# Editing a minibinder against an Arf-GAP protein

The target is arf-GAP with SH3 domain, ANK repeat and PH domain-containing protein 2-like, from Perciformes.

Target sequence: RKCQDPPELHGSVSASSPHAEKAYPKQRPKRVKAIYNCVADNPDELTFSEGEVIVVDGEEDQEWWLGHIEGDPMRRGAFPVTFVHFIAD

Starting binder: QKITKKKLTIKEFDKLLDKLKDKSIVKHIKEAAKKHPNNSEPYIAKYESEKGNEYEDYALAFEKDGKTKTVKLSKRIKKKKQ

Predicted structure:
């Protein structure tokens, strides 16, 4: 009985799904911090409190963006840019 | 299409802001108006963006440190009755 195992790190699996690990861009979505409380006026608007961080998902217009609460993607909607500050580096 | 701007009295502006008080920025706008009672101009502006979206701004322009400052709250106008 030999005490050494052959190297089986190579090629024993017959099929594996390709993973998108070759080249994935390191993209950081914009993050903004609420500086005022806001209660949504419409069902597609985001309700948030001062201090919450919003991850920007898109732009409706120059001063109205789309986003979700960081860590809570079900809380999403349009929000006014004047109620937030960009989070610097 | 075009911007329509309507200057308001302080009393008219305060009444309109009361309808919006569930947004804490309203408190800051009211405080600015109280600090600059003779040196501020409240107004409402309705406009259409280049993308065709319509907005209504509740704004206060005032003088601070020799410069004109503006604090505003913008609301989306939903187009249910076109």
């Amino acid at each position: 009985r030999k005490c050494q195992d052959p190297p089986e790190l190579h090629g024993s699996v017959s099929a594996s799904s390709p993973h998108a690990e070759k080249a994935y861009p390191k993209q950081r979505p914009k993050r903004v911090k609420a500086i005022y409380n806001c209660v949504a006026d419409n069902p597609d608007e985001l309700t948030f409190s001062e201090g919450e961080v919003i991850v920007v998902d898109g732009e409706e217009d120059q001063e109205w963006w789309l986003g979700h609460i960081e860590g809570d993607p079900m809380r999403r909607g349009a929000f006014p840019v004047t109620f937030v500050h960009f989070i610097a580096d | 299409q075009k911007i329509t701007k309507k200057k308001l009295t302080i009393k008219e502006f305060d009444k309109l802001l009361d309808k919006l008080k569930d947004k804490s920025i309203v408190k800051h706008i009211k405080e600015a108006a109280k600090k600059h009672p003779n040196n501020s101009e409240p107004y409402i502006a309705k406009y259409e963006s280049e993308k065709g979206n319509e907005y209504e701004d509740y704004a206060l322009a005032f003088e601070k440190d020799g410069k004109t400052k503006t604090v505003k709250l913008s609301k989306r106008i939903k187009k249910k009755k076109q």

All structures here are computed, as is every verdict on whether an edit strengthens, weakens or preserves binding; nothing is measured.

## 1. S24E + I25Q + Y55R

With S24E + I25Q + Y55R, predicted affinity is far lower than for the starting design, our first incumbent, and no reliable complex emerges. In the incumbent's second helix, S24 hydrogen-bonds to the backbone of target N37, and I25 rests against target Y36 and F83. On the third strand, Y55 hydrogen-bonds to target E60 and D61 and lies against W64. The mutant puts charged or polar groups at all these sites, so the blame cannot be apportioned.

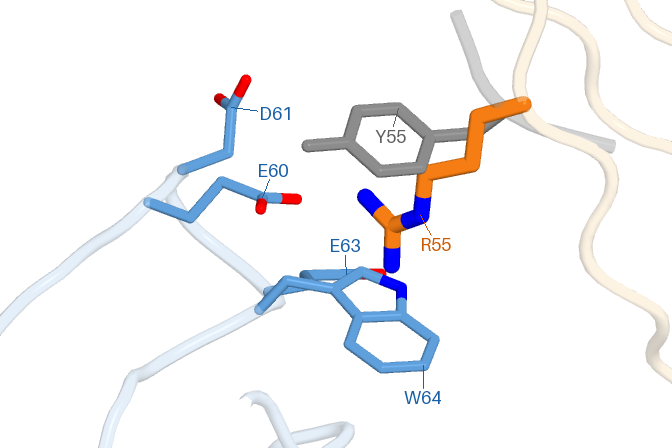
Y55R laid onto the earlier pose near target E60, D61 and W64, with the old side chain gray, the new one orange and target residues blue. These views use one predicted model apiece and draw its polar contacts as dashes; some don't hold up in repeat predictions, and the text doesn't count them.

## 2. K23M + I25A + N53H

K23M + I25A + N53H is strongly disfavored by the calculation, leaving no trustworthy pose. Methionine cannot reproduce K23's salt bridge to target D41, and alanine offers the target's Y36 and F83 much less surface than isoleucine. Histidine also changes the geometry at third-strand position 53, where asparagine hydrogen-bonds to target D61. Any of these could matter.

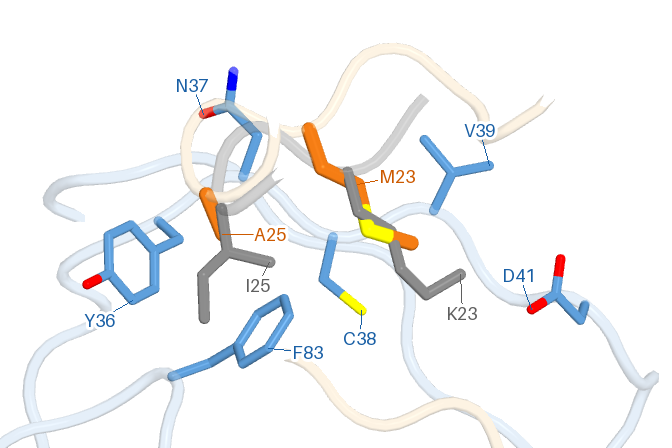
K23M and I25A beside target Y36, V39, D41 and F83.

## 3. I25V + S74L + K75A

The modelled interface deteriorates sharply with I25V + S74L + K75A, and the binder's placement becomes uncertain. Valine trims the helix's contact surface for target Y36 and F83. On the fourth strand, leucine adds bulk where S74 only grazes target W64, and alanine removes the charge that pairs K75 with target D41. Even the conservative I25V cannot be judged in this company.

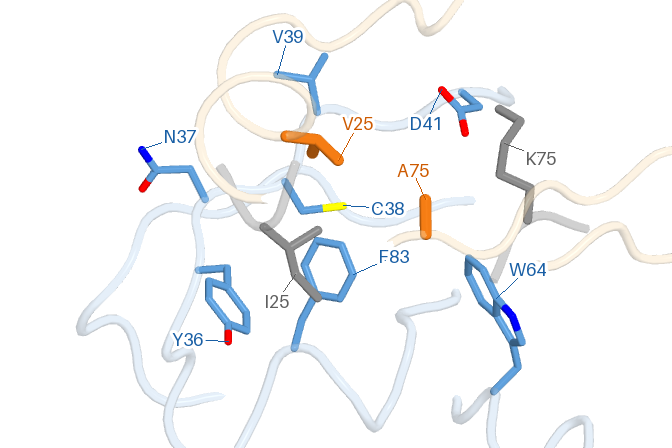
I25V and K75A laid onto the earlier pose near target Y36, D41 and F83.

## 4. K51M

K51M alone is predicted to impair binding severely, with no dependable docked structure. The binder's K51 sits in a loop and hydrogen-bonds to the backbone of target E60, within an acidic stretch. Methionine is similar in length but lacks the charged amino group, which suggests that this position needs the donor, the charge or both.

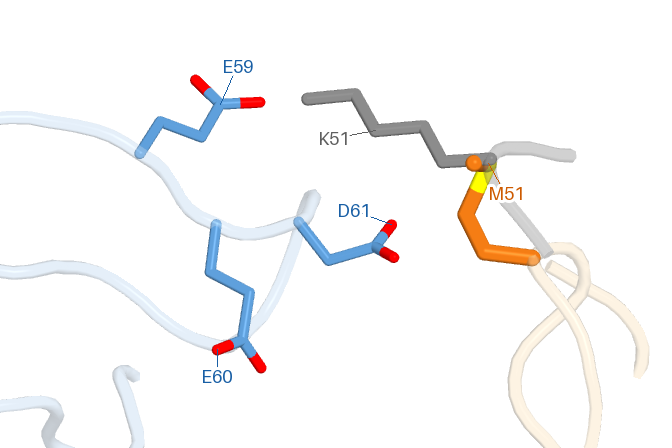
K51M laid onto the earlier pose beside target E59, E60 and D61.

## 5. A32V + K78R

Predicted affinity decreases greatly with A32V + K78R, and the model settles on no convincing arrangement. The binder's A32, in the second helix, has no persistent target contact, while K78, on the fourth strand, leans against target N42. Arginine keeps the charge but has a broader tip. These contacts do not explain so large a loss.

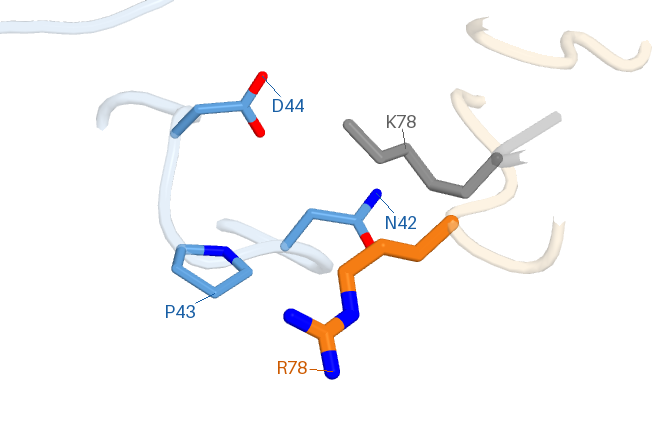
K78R beside target N42, P43 and D44.

## 6. S24N + K51D

For S24N + K51D, predicted affinity is much lower and the pose is unreliable. Asparagine may be too large to repeat S24's hydrogen bond to the backbone of target N37. Aspartate, like methionine in mutant 4, removes the amino group of binder K51, and it also brings negative charge toward target E60. That edit could plausibly account for the result alone.

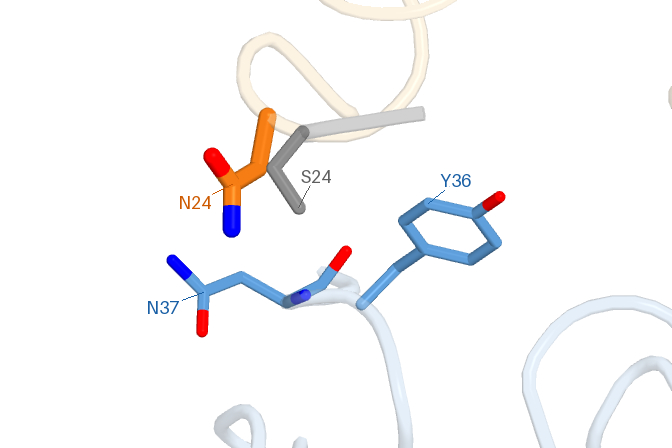
S24N laid onto the earlier pose beside target Y36 and N37.

## 7. Y47W + D57N

Y47W + D57N is predicted to improve binding. On the binder's second strand, Y47 only brushes target E63, whereas the larger tryptophan lies against it. On the third strand, D57 has no lasting contact, but asparagine hydrogen-bonds to the same glutamate. Exchanging a carboxylate for an amide supplies a donor and removes a negative charge, which probably suits this acidic patch. The pose shifts, and binder S74 settles against target W64. The edits' shares are unknown; both carry forward in the new incumbent.

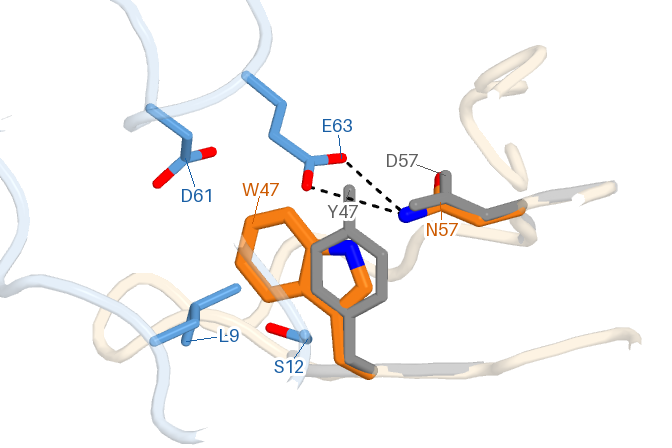
Y47W and D57N near target D61 and E63, with the old binder laid onto the new pose.

## 8. I3F + K21E + R76L

The calculation heavily disfavors I3F + K21E + R76L and finds no credible binding mode. The binder's R76, on the fourth strand, forms salt bridges with target D44, E45 and E60 and rests against W64. Leucine cannot pair with those acids, making it the leading suspect. However, K21E also reverses a loop charge near target D41, and I3F enlarges a first-strand residue with no regular target contact.

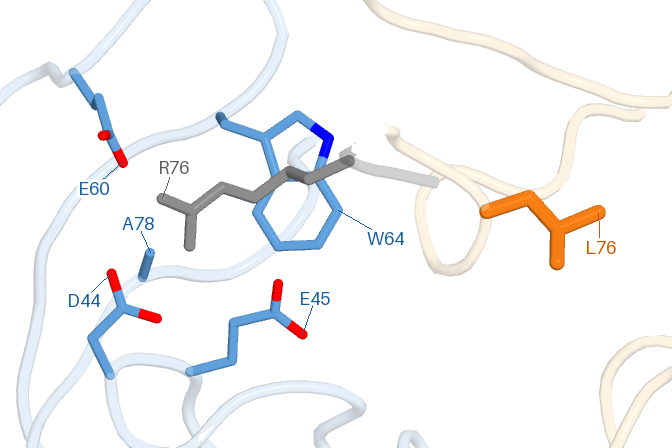
R76L laid onto the earlier pose among target D44, E45, E60 and W64.

## 9. S74N + R76K

With S74N + R76K, predicted affinity again decreases steeply, and no well-defined complex forms. The incumbent's S74 both touches and hydrogen-bonds to target W64, a fit that asparagine may crowd. Lysine preserves R76's charge but lacks the flat guanidinium group suited to spanning carboxylates beside an aromatic ring. Charge alone may be insufficient, although S74N confounds the test.

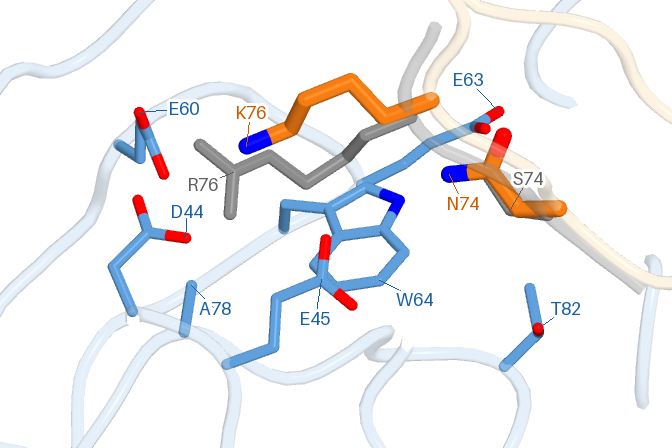
S74N and R76K laid onto the earlier pose near target D44, E45, E60 and W64.

## 10. Q1V + I3V + S49P

Q1V + I3V + S49P makes the modelled interface deteriorate so far that no pose can be trusted. Neither Q1 nor I3 of the binder consistently meets the target, but S49, on the second strand, hydrogen-bonds to target D61. Proline lacks both the hydroxyl and the backbone NH, and tends to distort strands, so S49P is the likeliest cause.

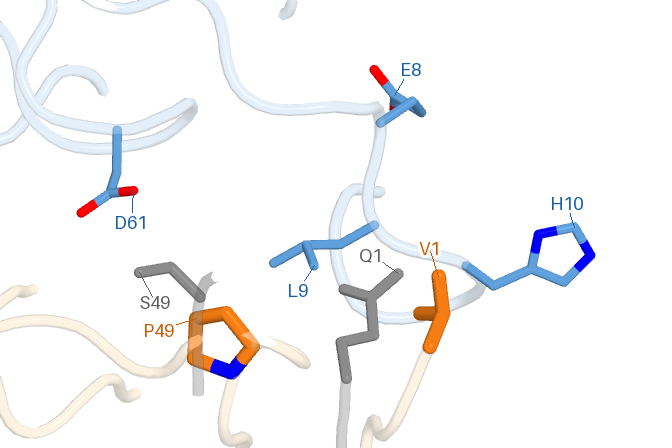
Q1V and S49P laid onto the earlier pose, with target E8, L9, H10 and D61.

## 11. Q1Y + D22G + R76Q

Predicted affinity is far lower for Q1Y + D22G + R76Q, whose docking is unresolved. The binder's Q1 has no stable contact to lose. Its loop residue D22 lies near the like-charged target D41, but also hydrogen-bonds to the backbone of V39 and touches F83; glycine removes that side chain entirely. Glutamine cannot make R76's salt bridges. Hydrophobic, basic and neutral polar replacements of R76 all accompany large losses, though never as lone edits.

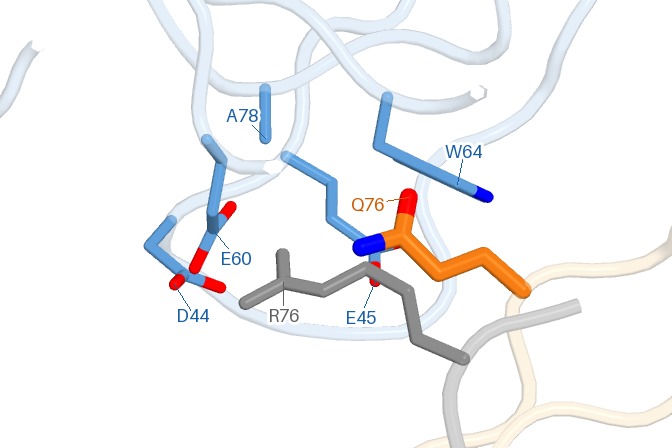
R76Q laid onto the earlier pose among target D44, E45, E60 and W64.

## 12. I3R

I3R is predicted to impair binding greatly. Unlike the isoleucine, which has no sustained contact, the arginine forms salt bridges with target D44, E45 and E60 and lies against W64, to which its backbone hydrogen-bonds. These are the partners of the incumbent's R76. The pose shifts, and binder S49 and N53 lose their hydrogen bonds to target D61. A second arginine apparently competes for the same site, so attractive local contacts come at the expense of the overall fit.

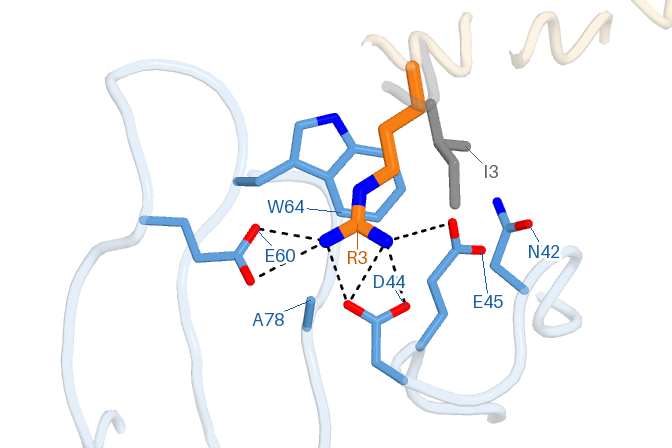
I3R near target D44, E45, E60 and W64, with the old binder laid onto the new pose.

## 13. K72I

Predicted affinity increases with K72I. This fourth-strand position gives up its salt bridge to target E63 but keeps its backbone hydrogen bond and close contact with target T82. Isoleucine is β-branched and may steady the strand.

The pose shifts as well. Binder H28 reaches target P6, binder N53 hydrogen-bonds to target E60, and binder K79 replaces K78 as a partner for target D44. Binder K78 also leaves target N42, and binder D22 no longer sits close to the like-charged target D41. The gain may come from this wider adjustment. K72I joins the incumbent.

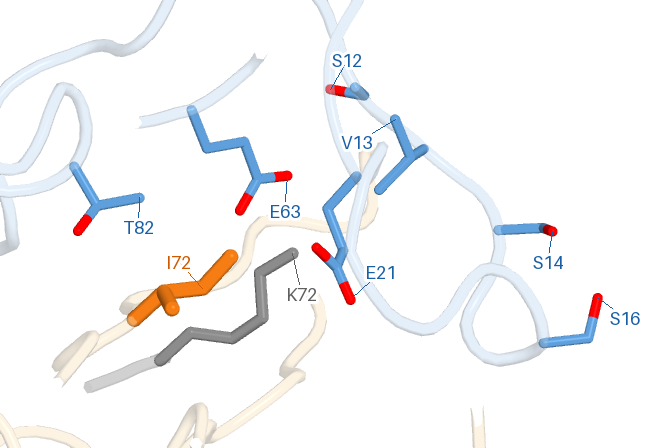
K72I with target E21, E63 and T82.

## 14. D22K + D65E

D22K + D65E leaves predicted affinity essentially unchanged. The binder's new K22 keeps the contacts with the target's V39 backbone and F83, touches C38 and forms a salt bridge with D41. Binder position 65 stays out of regular contact. As the pose shifts, however, the H28–P6, K64–D5 and K75–D41 contacts (binder first) disappear. Gains and losses seem to cancel, and the incumbent stays.

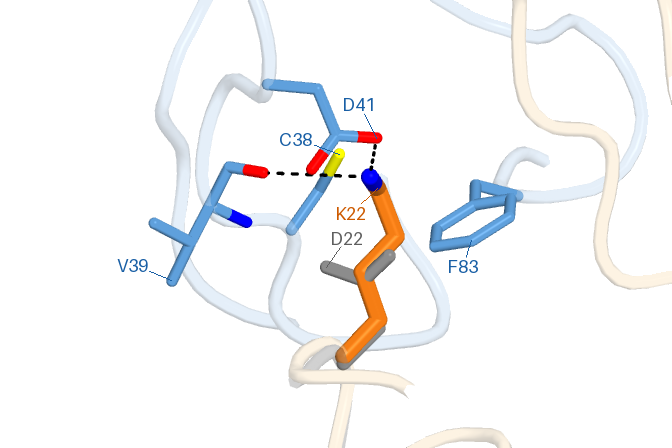
D22K near target C38, V39, D41 and F83, with the old binder laid onto the new pose.

## 15. Q1R

Q1R is disfavored by the calculation. Neither side chain makes lasting target contact at the binder's N terminus, yet the H28–P6 and S49–D61 packing and the K79–D44 salt bridge (binder first) are lost. The effect appears indirect, and the contacts do not reveal how it arises.

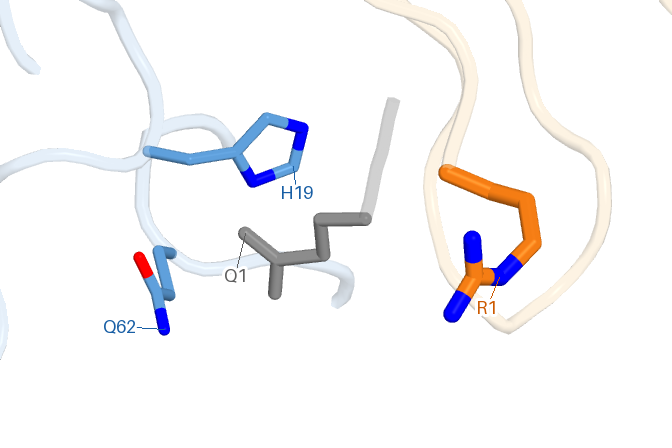
Q1R with target H19 and Q62.

## 16. K64R + L73V

For K64R + L73V, predicted affinity is drastically lower, with no secure placement of the binder. Its third-strand K64 forms a salt bridge with target D5, which arginine could in principle retain. Its fourth-strand L73 rests against target F83, and the shorter valine may fail to reach that ring. Neither edit is tested separately.

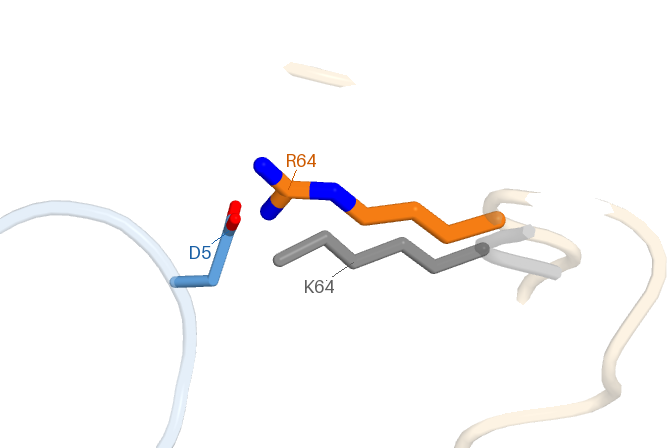
K64R laid onto the earlier pose beside target D5.

## 17. I72H + S74W

I72H + S74W is predicted to impair binding profoundly, and the model cannot place the binder with confidence. Histidine puts a polar ring where I72 meets target T82. Tryptophan replaces the small hydroxyl that links S74 to target W64. Leucine, asparagine and tryptophan at binder position 74 all occur in strongly disfavored mutants, consistent with limited room, although other edits accompany each.

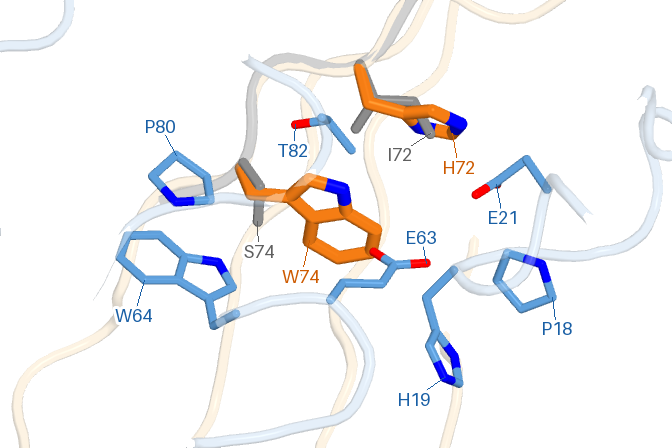
I72H and S74W laid onto the earlier pose near target E63, W64, P80 and T82.

## 18. K2S + D22N + A32V

The modelled interface improves with K2S + D22N + A32V. The binder's N22 retains the hydrogen bond to the target's V39 backbone and the contact with F83, and now touches C38. A neutral amide plausibly suits a site near target D41, but binder positions 2 and 32, though without steady contacts, may also contribute. Binder H28 gains a hydrogen bond to target Y36 while leaving P6, and the K64–D5 and K75–D41 salt bridges (binder first) are lost.

All three edits carry forward. A32V is evidently tolerated here, which casts suspicion on K78R in mutant 5, although the backgrounds differ.

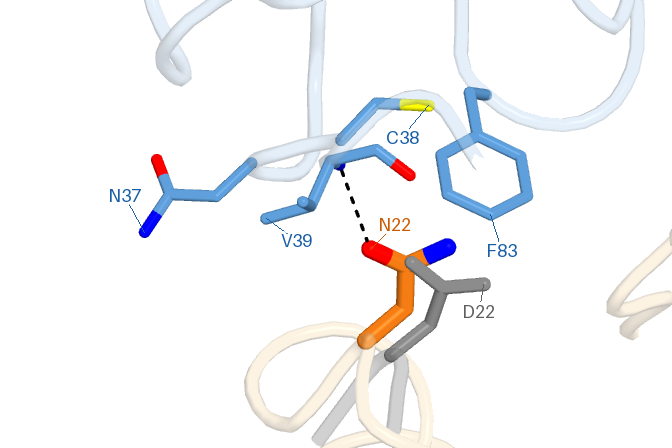
D22N beside target N37, C38, V39 and F83.

## What the target wants from a binder

The best design is mutant 18, which carries K2S + D22N + A32V + Y47W + D57N + K72I. Its interface is modelled with confidence, and its predicted affinity is far higher than at the start.

Final binder: QSITKKKLTIKEFDKLLDKLKNKSIVKHIKEVAKKHPNNSEPYIAKWESEKGNEYENYALAFEKDGKTKTVILSKRIKKKKQ

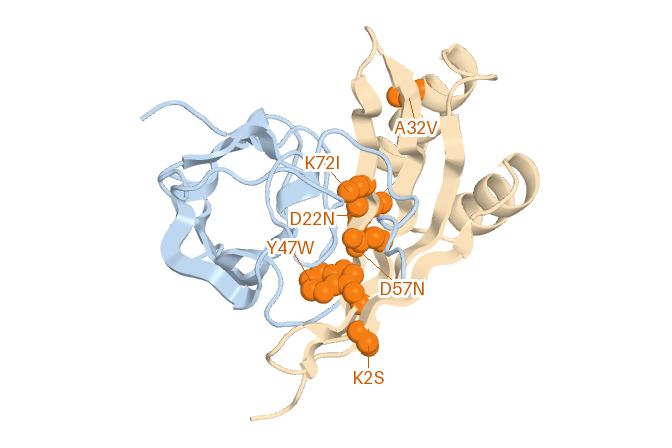
The final complex, with the target pale blue, the binder pale orange and side chains that differ from the start as orange spheres.

The predictions favor arginine at binder position 76, against target W64 and the acids D44, E45 and E60, with a small serine at 74. Along target E60, D61 and E63, they favor hydrogen-bond donors: binder S49, K51, N53, Y55 and N57, supported by the large ring of W47. The lysine at 51 has the clearest individual evidence.

On the target's Y36 and F83, the favored design places hydrophobic I25 and L73, with H28 bonding to Y36 and I72 against T82. Its compact polar N22 and S24 meet the target backbone at V39 and N37, while its K21 and K79 pair with target D41 and D44. Much of this evidence comes from combined edits, so individual requirements remain tentative.

The calculations argue against arginine at binder position 1 or 3 and, less directly, against replacing R76, enlarging S74, shortening I25 or L73, or putting proline at 49. They favor a good overall fit above any added salt bridge.